Interviewer: What is the target?

Designer: It is the bacterial large ribosomal subunit protein uL10, part of the stalk that helps the ribosome recruit translation factors. The binder is a nanobody of 113 residues.

Interviewer: Here are the sequences, each numbered straight along its chain, with no antibody numbering scheme.

Target: MPTTQKVAVVEQVAEQLNQAKSVFLTDFSGLNVEEMNELRRAFGGANVQYRVVKNTLARLSVKSAGCEELLDFLEGPTGIAFGMDDPAAPAKVIHAFSRKSDKLNVKACLFEGVLMDSERLQDLATLPSRPEMLGRLSGVLNAPLSNLVYSLNGLLSKLVYALDAVKRQKEDGSQ

Starting nanobody: DVQLVESGGGLVQPGGSLRLSCAASESISSTSTWAWYRQGPGEQRELVAVIFSNDVKDYADSVKGRFTISRDNAKNMVYLLMSNLRPEDTAVYYCNRINSDPWGQGTQVTVSS

In silico complex, binder last:
């Protein structure tokens, strides 16, 4: 039975889902109170919003926001990390925290609208910031894209995505 | 301030149906959350149905399966279809946005033989 307070939480989380550039569903089982406080501080320092909500409320929020791909992952203890400015920031915090503790796990990631599995988390954590990536790609744009793509094993989609974005910006600007 | 006009209440026999309507003076967006509440004699107002973005709905256990909330954003209307009504559903029904004041006058629903 929803209370007015619980309905407000659903509305707030749905708004965060719509505003965020990335959404990470985490399993925080096994973290003690001190580890959770450290994690929350690390997220705060990276401008990442982090919420723990009951799964029944989270499911309503996910449906309300149109992010139904996340529904199957809302089982068991779940914390939601929202990358509001830098979509890679939650992955970087989680990766750094995982060096100290293997108790935190990523269940799913919605990265700029694309559902990604946990194996790609490390790739996301190593992604340069958008301005830094654009600066580096400006120096590489005289090289064939095939050479860059060929030299990148499991990171192909990240760099191809970034190069495609830069290329589209230049094509739009030359019209 | 938002003005809210509830209508569609009345006297109905047990097992009957009613459709309540709520007209809002402000635009009802697809992203806003609207709810129906009810207040029986001497009781506190309770939430009975809620509609979120993308028509995601939830209900109080006492009305689940019998009541259906809906909205028409083009008409700025929120509805409550009540079926299989019981005497305990007798109350004044109000619509509102979550955590919003002021309230409308409500519409009386009386379920009696």
């Amino acid at each position: 039975m929803p209370t007015t307070q619980k309905v407000a939480v659903v509305e707030q989380v749905a708004e965060q889902l719509n505003q965020a550039k990335s959404v990470f569903l985490t399993d925080f089982s096994g973290l003690n109170v001190e580890e959770m406080n450290e994690l929350r501080r690390a997220f705060g320092g990276a401008n990442v919003q982090y919420r723990v909500v009951k799964n029944t409320l989270a499911r309503l929020s996910v449906k309300s926001a149109g992010c139904e791909e996340l529904l199957d992952f809302l089982e068991g203890p779940t914390g939601i990390a929202f990358g509001m400015d830098d979509p890679a920031a939650p992955a970087k915090v989680i990766h750094a925290f995982s060096r100290k503790s293997d108790k935190l796990n990523v269940k799913a990631c919605l990265f700029e609208g694309v559902l990604m599995d946990s194996e790609r988390l490390q790739d996301l954590a190593t992604l340069p910031s958008r301005p830094e990536m654009l600066g580096r790609l400006s120096g590489v744009l005289n090289a064939p894209l095939s050479n860059l793509v060929y030299s990148l094993n499991g990171l192909l989609s990240k760099l191809v995505y970034a190069l495609d974005a830069v290329k589209r910006q230049k094509e739009d600007g030359s019209q | 301030d938002v003005q809210l006009v509830e209508s569609g209440g009345g006297l109905v026999q047990p097992g009957g149906s009613l459709r309540l309507s709520c007209a809002a003076s402000e635009s009802i967006s697809s992203t806003s959350t609207w709810a129906w509440y009810r207040q029986g004699p001497g009781e506190q107002r309770e939430l009975v149905a809620v509609i979120f973005s993308n028509d995601v709905k939830d209900y109080a256990d006492s009305v689940k399966g019998r009541f259906t909330i809906s909205r028409d954003n083009a008409k700025n209307m929120v509805y409550l279809l009540m079926s299989n009504l019981r005497p305990e559903d007798t109350a004044v029904y109000y619509c509102n946005r979550i955590n919003s004041d002021p309230w409308g006058q409500g519409t009386q629903v009386t379920v009696s033989s």

Where is the site?

Designer: It takes in the target's N-terminal M1 and P2, a helical stretch bearing T4, V7, A8, V10 and E11, and another bearing L60, K63, S64 and A65, followed by G66 in a loop. Every structure and every change in binding discussed here is a computed prediction, not a measurement.

Interviewer: How does the starting nanobody sit there?

Designer: Its CDR2 supplies most of the contacts, reaching target P2, V7, V10, K63 and S64. T33 in CDR1 hydrogen-bonds to target E11, I98 in CDR3 rests on V7, and framework A60 meets M1. This design is the reference until a variant outranks it.

Interviewer: Begin with N54V in CDR2. The binder's asparagine hydrogen-bonds to the backbone of target S64. What happens with valine?

Designer: The modelled interaction gets weaker. Valine lies against S64, but its side chain cannot form a hydrogen bond, and the nonpolar contact probably does not make up for the loss. The reference keeps N54.

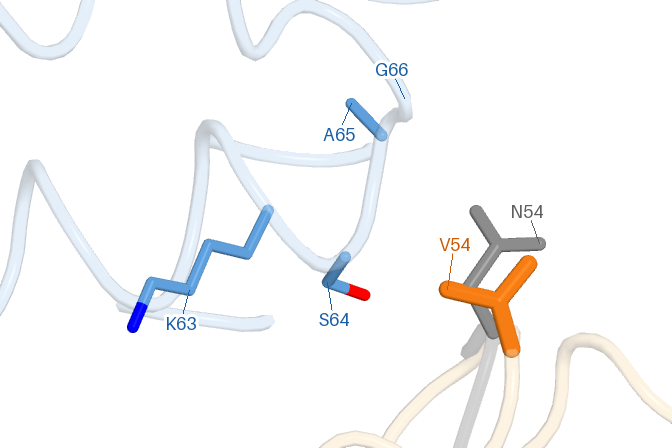
N54V beside target K63, S64, A65 and G66, with the old side chain in gray, the new one in orange and target residues in blue. Only one of the repeated predictions is pictured each time, with dashes for its possible hydrogen bonds; the text goes by what most predictions agree on, which may be fewer bonds.

Interviewer: Also in CDR2, F52 rests against target V7 and V10. How does F52Y fare?

Designer: It ranks about level, so F52 stays. Tyrosine keeps the aromatic ring and touches the same valines, while its added hydroxyl finds no hydrogen-bond partner on the target.

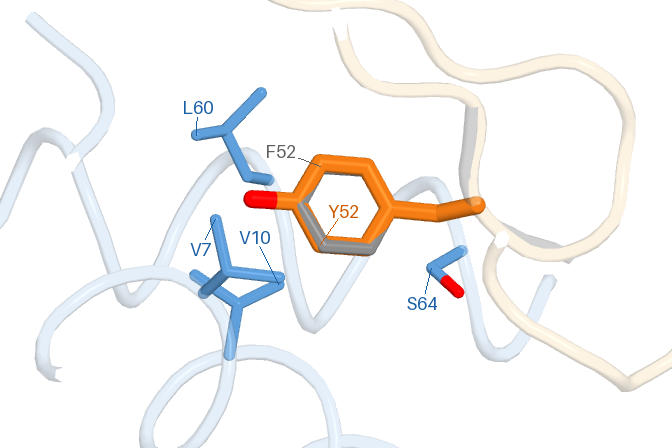
F52Y with target V7, V10, L60 and S64.

Interviewer: Its neighbor S53 makes a backbone hydrogen bond to target S64. What about S53Y?

Designer: That variant underperforms in silico and is set aside. The backbone bond survives, and tyrosine adds contact with S64. The contacts alone don't explain the drop, though a bulky ring may be awkward this close to the target helix.

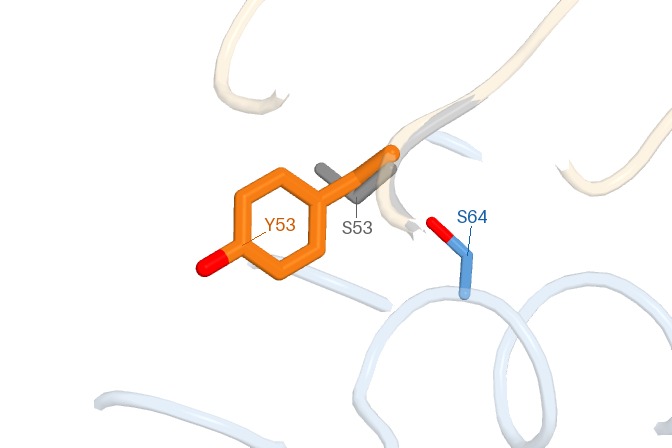
S53Y next to target S64.

Interviewer: Over in CDR3, I98 touches target V7. What does I98Y do?

Designer: The ranking hardly moves, and the reference is unchanged. Yet tyrosine spreads over T4, V7, A8 and E11 and hydrogen-bonds to the backbone of T4 and A8, while binder L47 picks up target T3. One possibility is that the cost of taking the hydroxyl out of water cancels the benefit of those contacts.

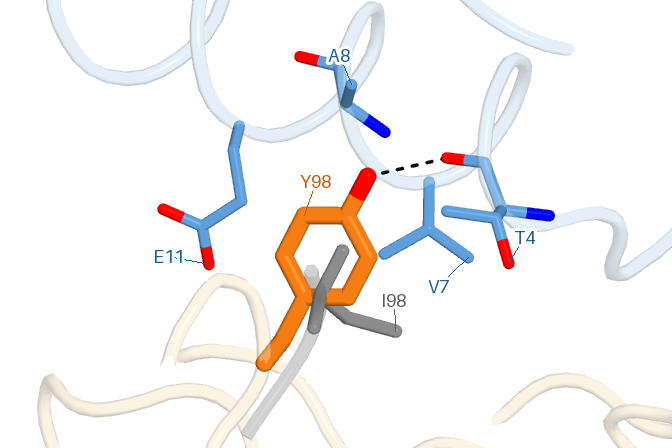
I98Y with target T4, V7, A8 and E11.

Interviewer: Suppose the phenylalanine on target V7 and V10 becomes glutamate, F52E?

Designer: It ranks far lower and is dropped. The prediction gives no reliable binding pose, so I can't describe new contacts. A likely cause is that a charged carboxylate, which favors water, replaces a ring well suited to hydrophobic valines.

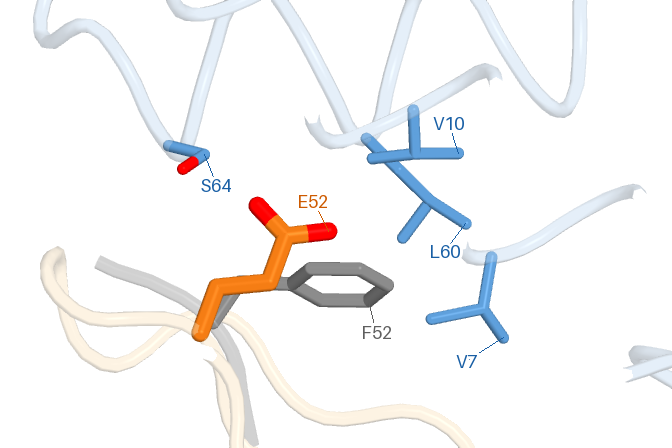
F52E, with the variant laid onto the earlier design's pose, near target V7, V10, L60 and S64.

Interviewer: D58 in the binder's CDR2 lies against target P2. How does D58Y compare?

Designer: The modelled interaction gets much weaker, so aspartate remains. Again the placement on the target is uncertain. There may be too little room for tyrosine beside the target's N-terminus, but without a dependable structure that is a guess.

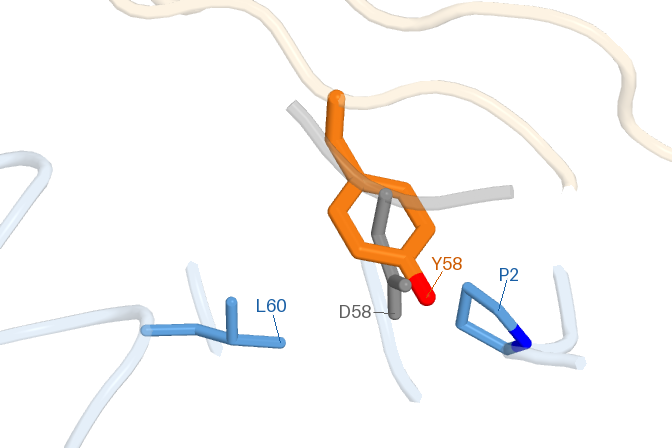
D58Y near target P2 and L60.

Interviewer: F52L swaps the ring on target V7 and V10 for an aliphatic side chain. What is the result?

Designer: Leucine ranks lower and is not kept. It holds on to V10 and reaches S64, but loses V7, and binder V50 loses its contact with V7 too. Being hydrophobic seems insufficient here, as the broad ring apparently helps seat this part of CDR2 against the helix.

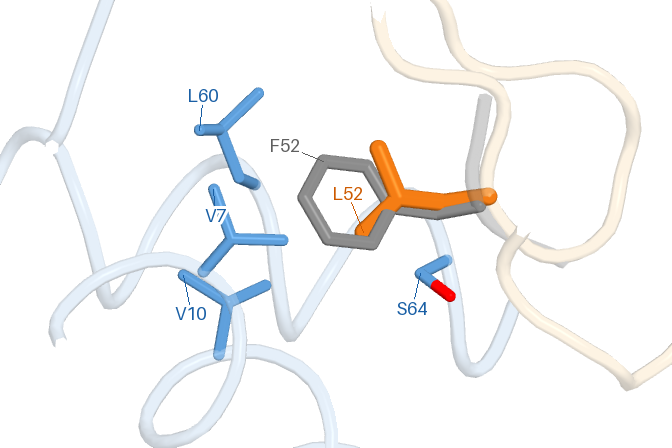
F52L with target V7, V10, L60 and S64.

Interviewer: Back to the CDR3 isoleucine on target V7. What about I98F?

Designer: This variant outperforms the reference in silico and takes its place. Phenylalanine covers T4, V7 and A8, where small side chains plausibly let a flat ring lie close to the helix. Tyrosine covers those residues too without a gain, which suggests that the ring helps and the hydroxyl offsets it.

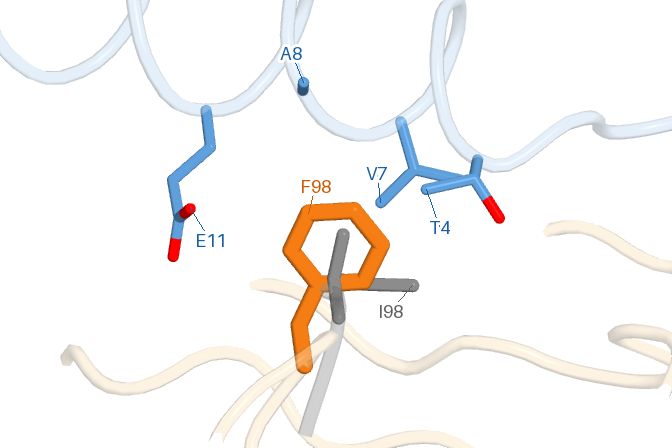
I98F with target T4, V7, A8 and E11.

Interviewer: With F98 in place, binder S53 both touches target S64 and makes its backbone hydrogen bond there. How does S53A do?

Designer: The modelled interaction gets stronger, and A53 joins F98 in the reference. Alanine only grazes S64 and the hydrogen bond is gone, so the contacts don't account for the gain. Taken with the tyrosine result, it may mean that a small side chain lets the loop settle more comfortably.

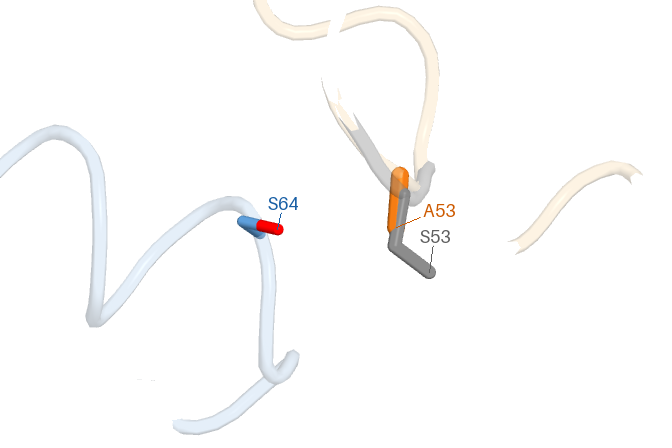
S53A next to target S64.

Interviewer: Y59, in CDR2, just brushes target M1 and P2. Does Y59V change anything?

Designer: There is no real change in rank, and Y59 stays. Valine makes the same faint contacts, so the position probably contributes little to the interface.

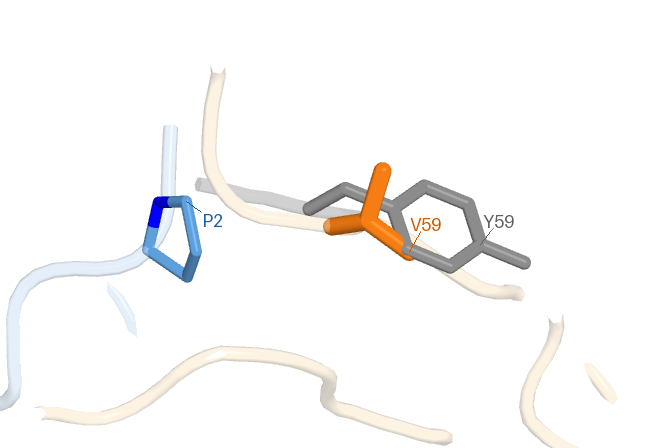
Y59V near target P2.

Interviewer: In this reference, binder D58 has only glancing contact with target P2 and L60. What happens with D58N?

Designer: It underperforms badly in silico and is discarded. No trustworthy pose emerges, although asparagine is nearly the same size as aspartate and mainly differs in having a neutral amide. The light contacts of D58 offer no explanation for so large a drop.

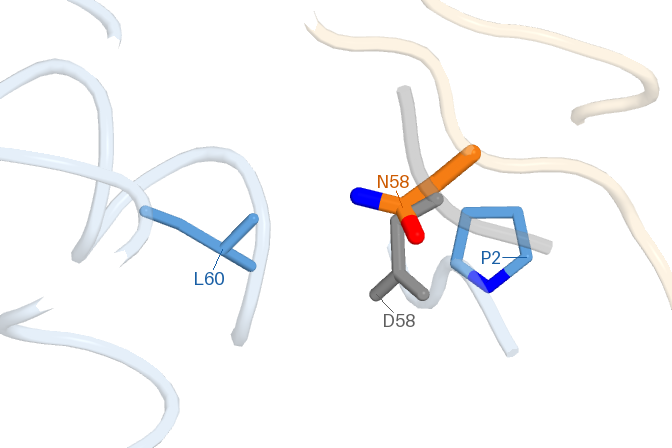
D58N near target P2 and L60.

Interviewer: Now take F52Y on the reference carrying A53 and F98, where F52 still sits on target V7 and V10.

Designer: This time it ranks lower, so phenylalanine is retained. Tyrosine still touches both valines, and the contacts don't show what goes against it. Perhaps the altered interface accommodates the hydroxyl less easily. A substitution that is neutral in one design need not be neutral in another.

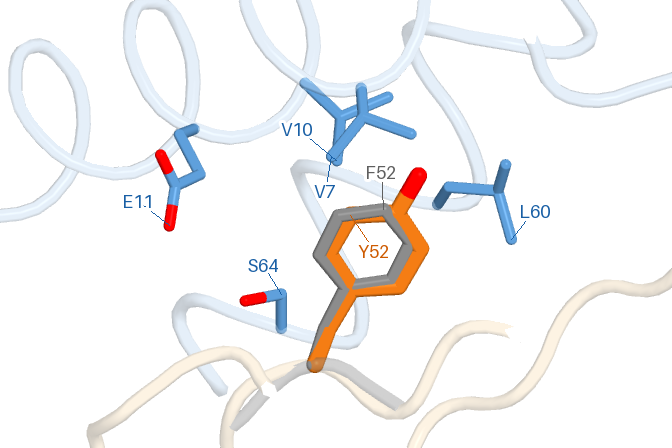
F52Y with target V7, V10, E11, L60 and S64.

Interviewer: And D58S, replacing the aspartate that skims target P2 and L60?

Designer: Variant and reference come out about even, and D58 stays. Serine lightly touches M1 and P2. The negative charge therefore seems dispensable, so its loss alone cannot explain the asparagine result. Nor can size alone, and the preferences of this position remain unexplained.

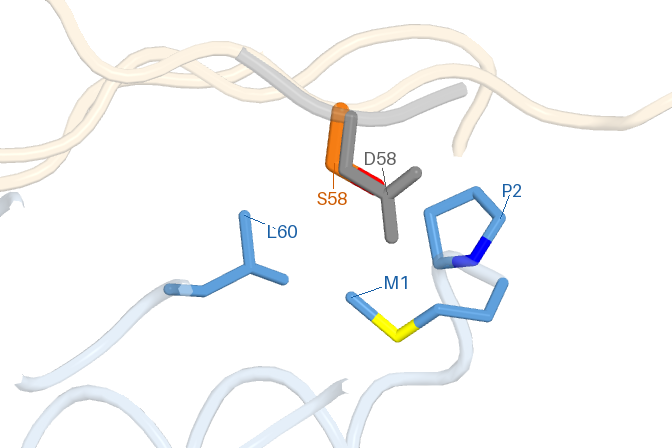
D58S near target M1, P2 and L60.

Interviewer: What does F52L do in this same reference, where the ring contacts target V7 and V10?

Designer: The modelled interaction gets far weaker, and the substitution is rejected. Leucine touches only V10, and a new contact between binder L47 and target T3 evidently doesn't compensate. In both backgrounds leucine gives up V7, which supports the idea that this position needs to span both valines.

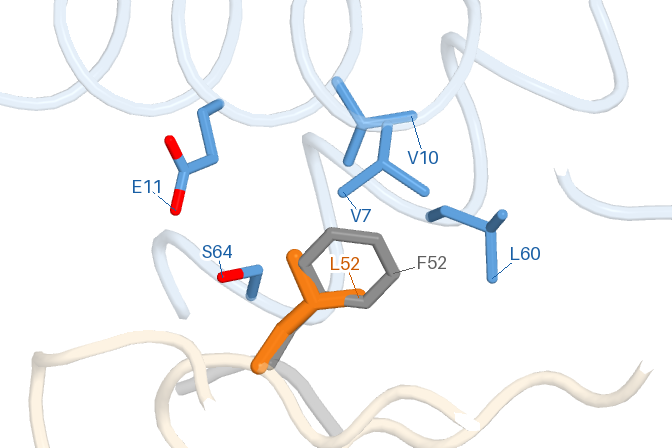
F52L with target V7, V10, E11, L60 and S64.

Interviewer: Binder N54 still hydrogen-bonds to the backbone of target S64. How does N54R compare?

Designer: Arginine ranks higher, giving a new reference with A53, R54 and F98. It hydrogen-bonds to the backbone of both S64 and A65 and lies against A65 and G66. The end of a helix typically exposes backbone carbonyls, and a long, positively charged donor likely suits them. That also fits the lower rank of valine, whose side chain cannot donate.

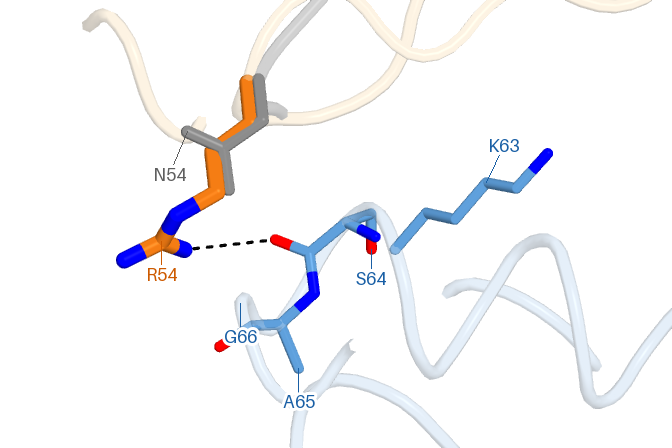
N54R beside target K63, S64, A65 and G66.

Interviewer: S32, in the binder's CDR1, has no consistent contact with the target. What about S32D?

Designer: The ranking is essentially unchanged, and S32 is kept. Aspartate makes no lasting contact either, so the added charge is probably too far from the target to matter.

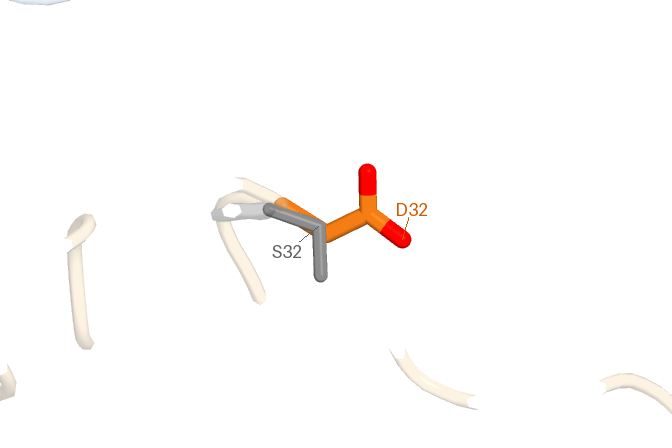
S32D, with no target residue close enough to be drawn.

Interviewer: Which design comes out best overall?

Designer: The one combining S53A, N54R and I98F. It ranks far higher than the starting nanobody, and its interface is predicted with confidence.

Final nanobody: DVQLVESGGGLVQPGGSLRLSCAASESISSTSTWAWYRQGPGEQRELVAVIFARDVKDYADSVKGRFTISRDNAKNMVYLLMSNLRPEDTAVYYCNRFNSDPWGQGTQVTVSS

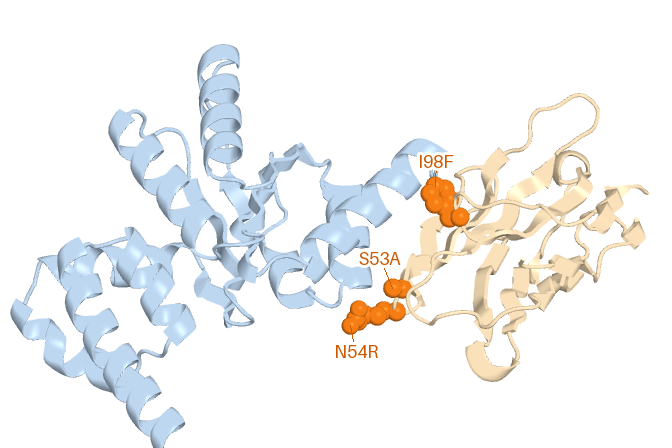
The whole final complex, with the target in pale blue, the binder in pale orange and the side chains that differ from the start as orange spheres.

Interviewer: So what does this target want from a binder?

Designer: The predictions favor phenylalanines against the target's N-terminal helix, with binder F52 across V7 and V10 and F98 over T4, V7 and A8. At the end of the other helical stretch they favor a long hydrogen-bond donor, R54, reaching the backbone of S64 and A65, with a small alanine beside it at binder position 53.

Around these, binder T33 hydrogen-bonds to target E11, V50 touches V7, and V56 covers L60, K63 and S64, while L47, D58 and D61 meet P2, L60 and M1 respectively. Of these supporting positions only 58 is varied, and aspartate or serine serves about equally there. The substitutions at binder positions 32 and 59 make little difference.

The predictions argue against glutamate or leucine at 52, tyrosine at 53, valine at 54, and tyrosine or asparagine at 58. They also prefer phenylalanine to tyrosine at 98 and, once A53 and F98 are present, at 52.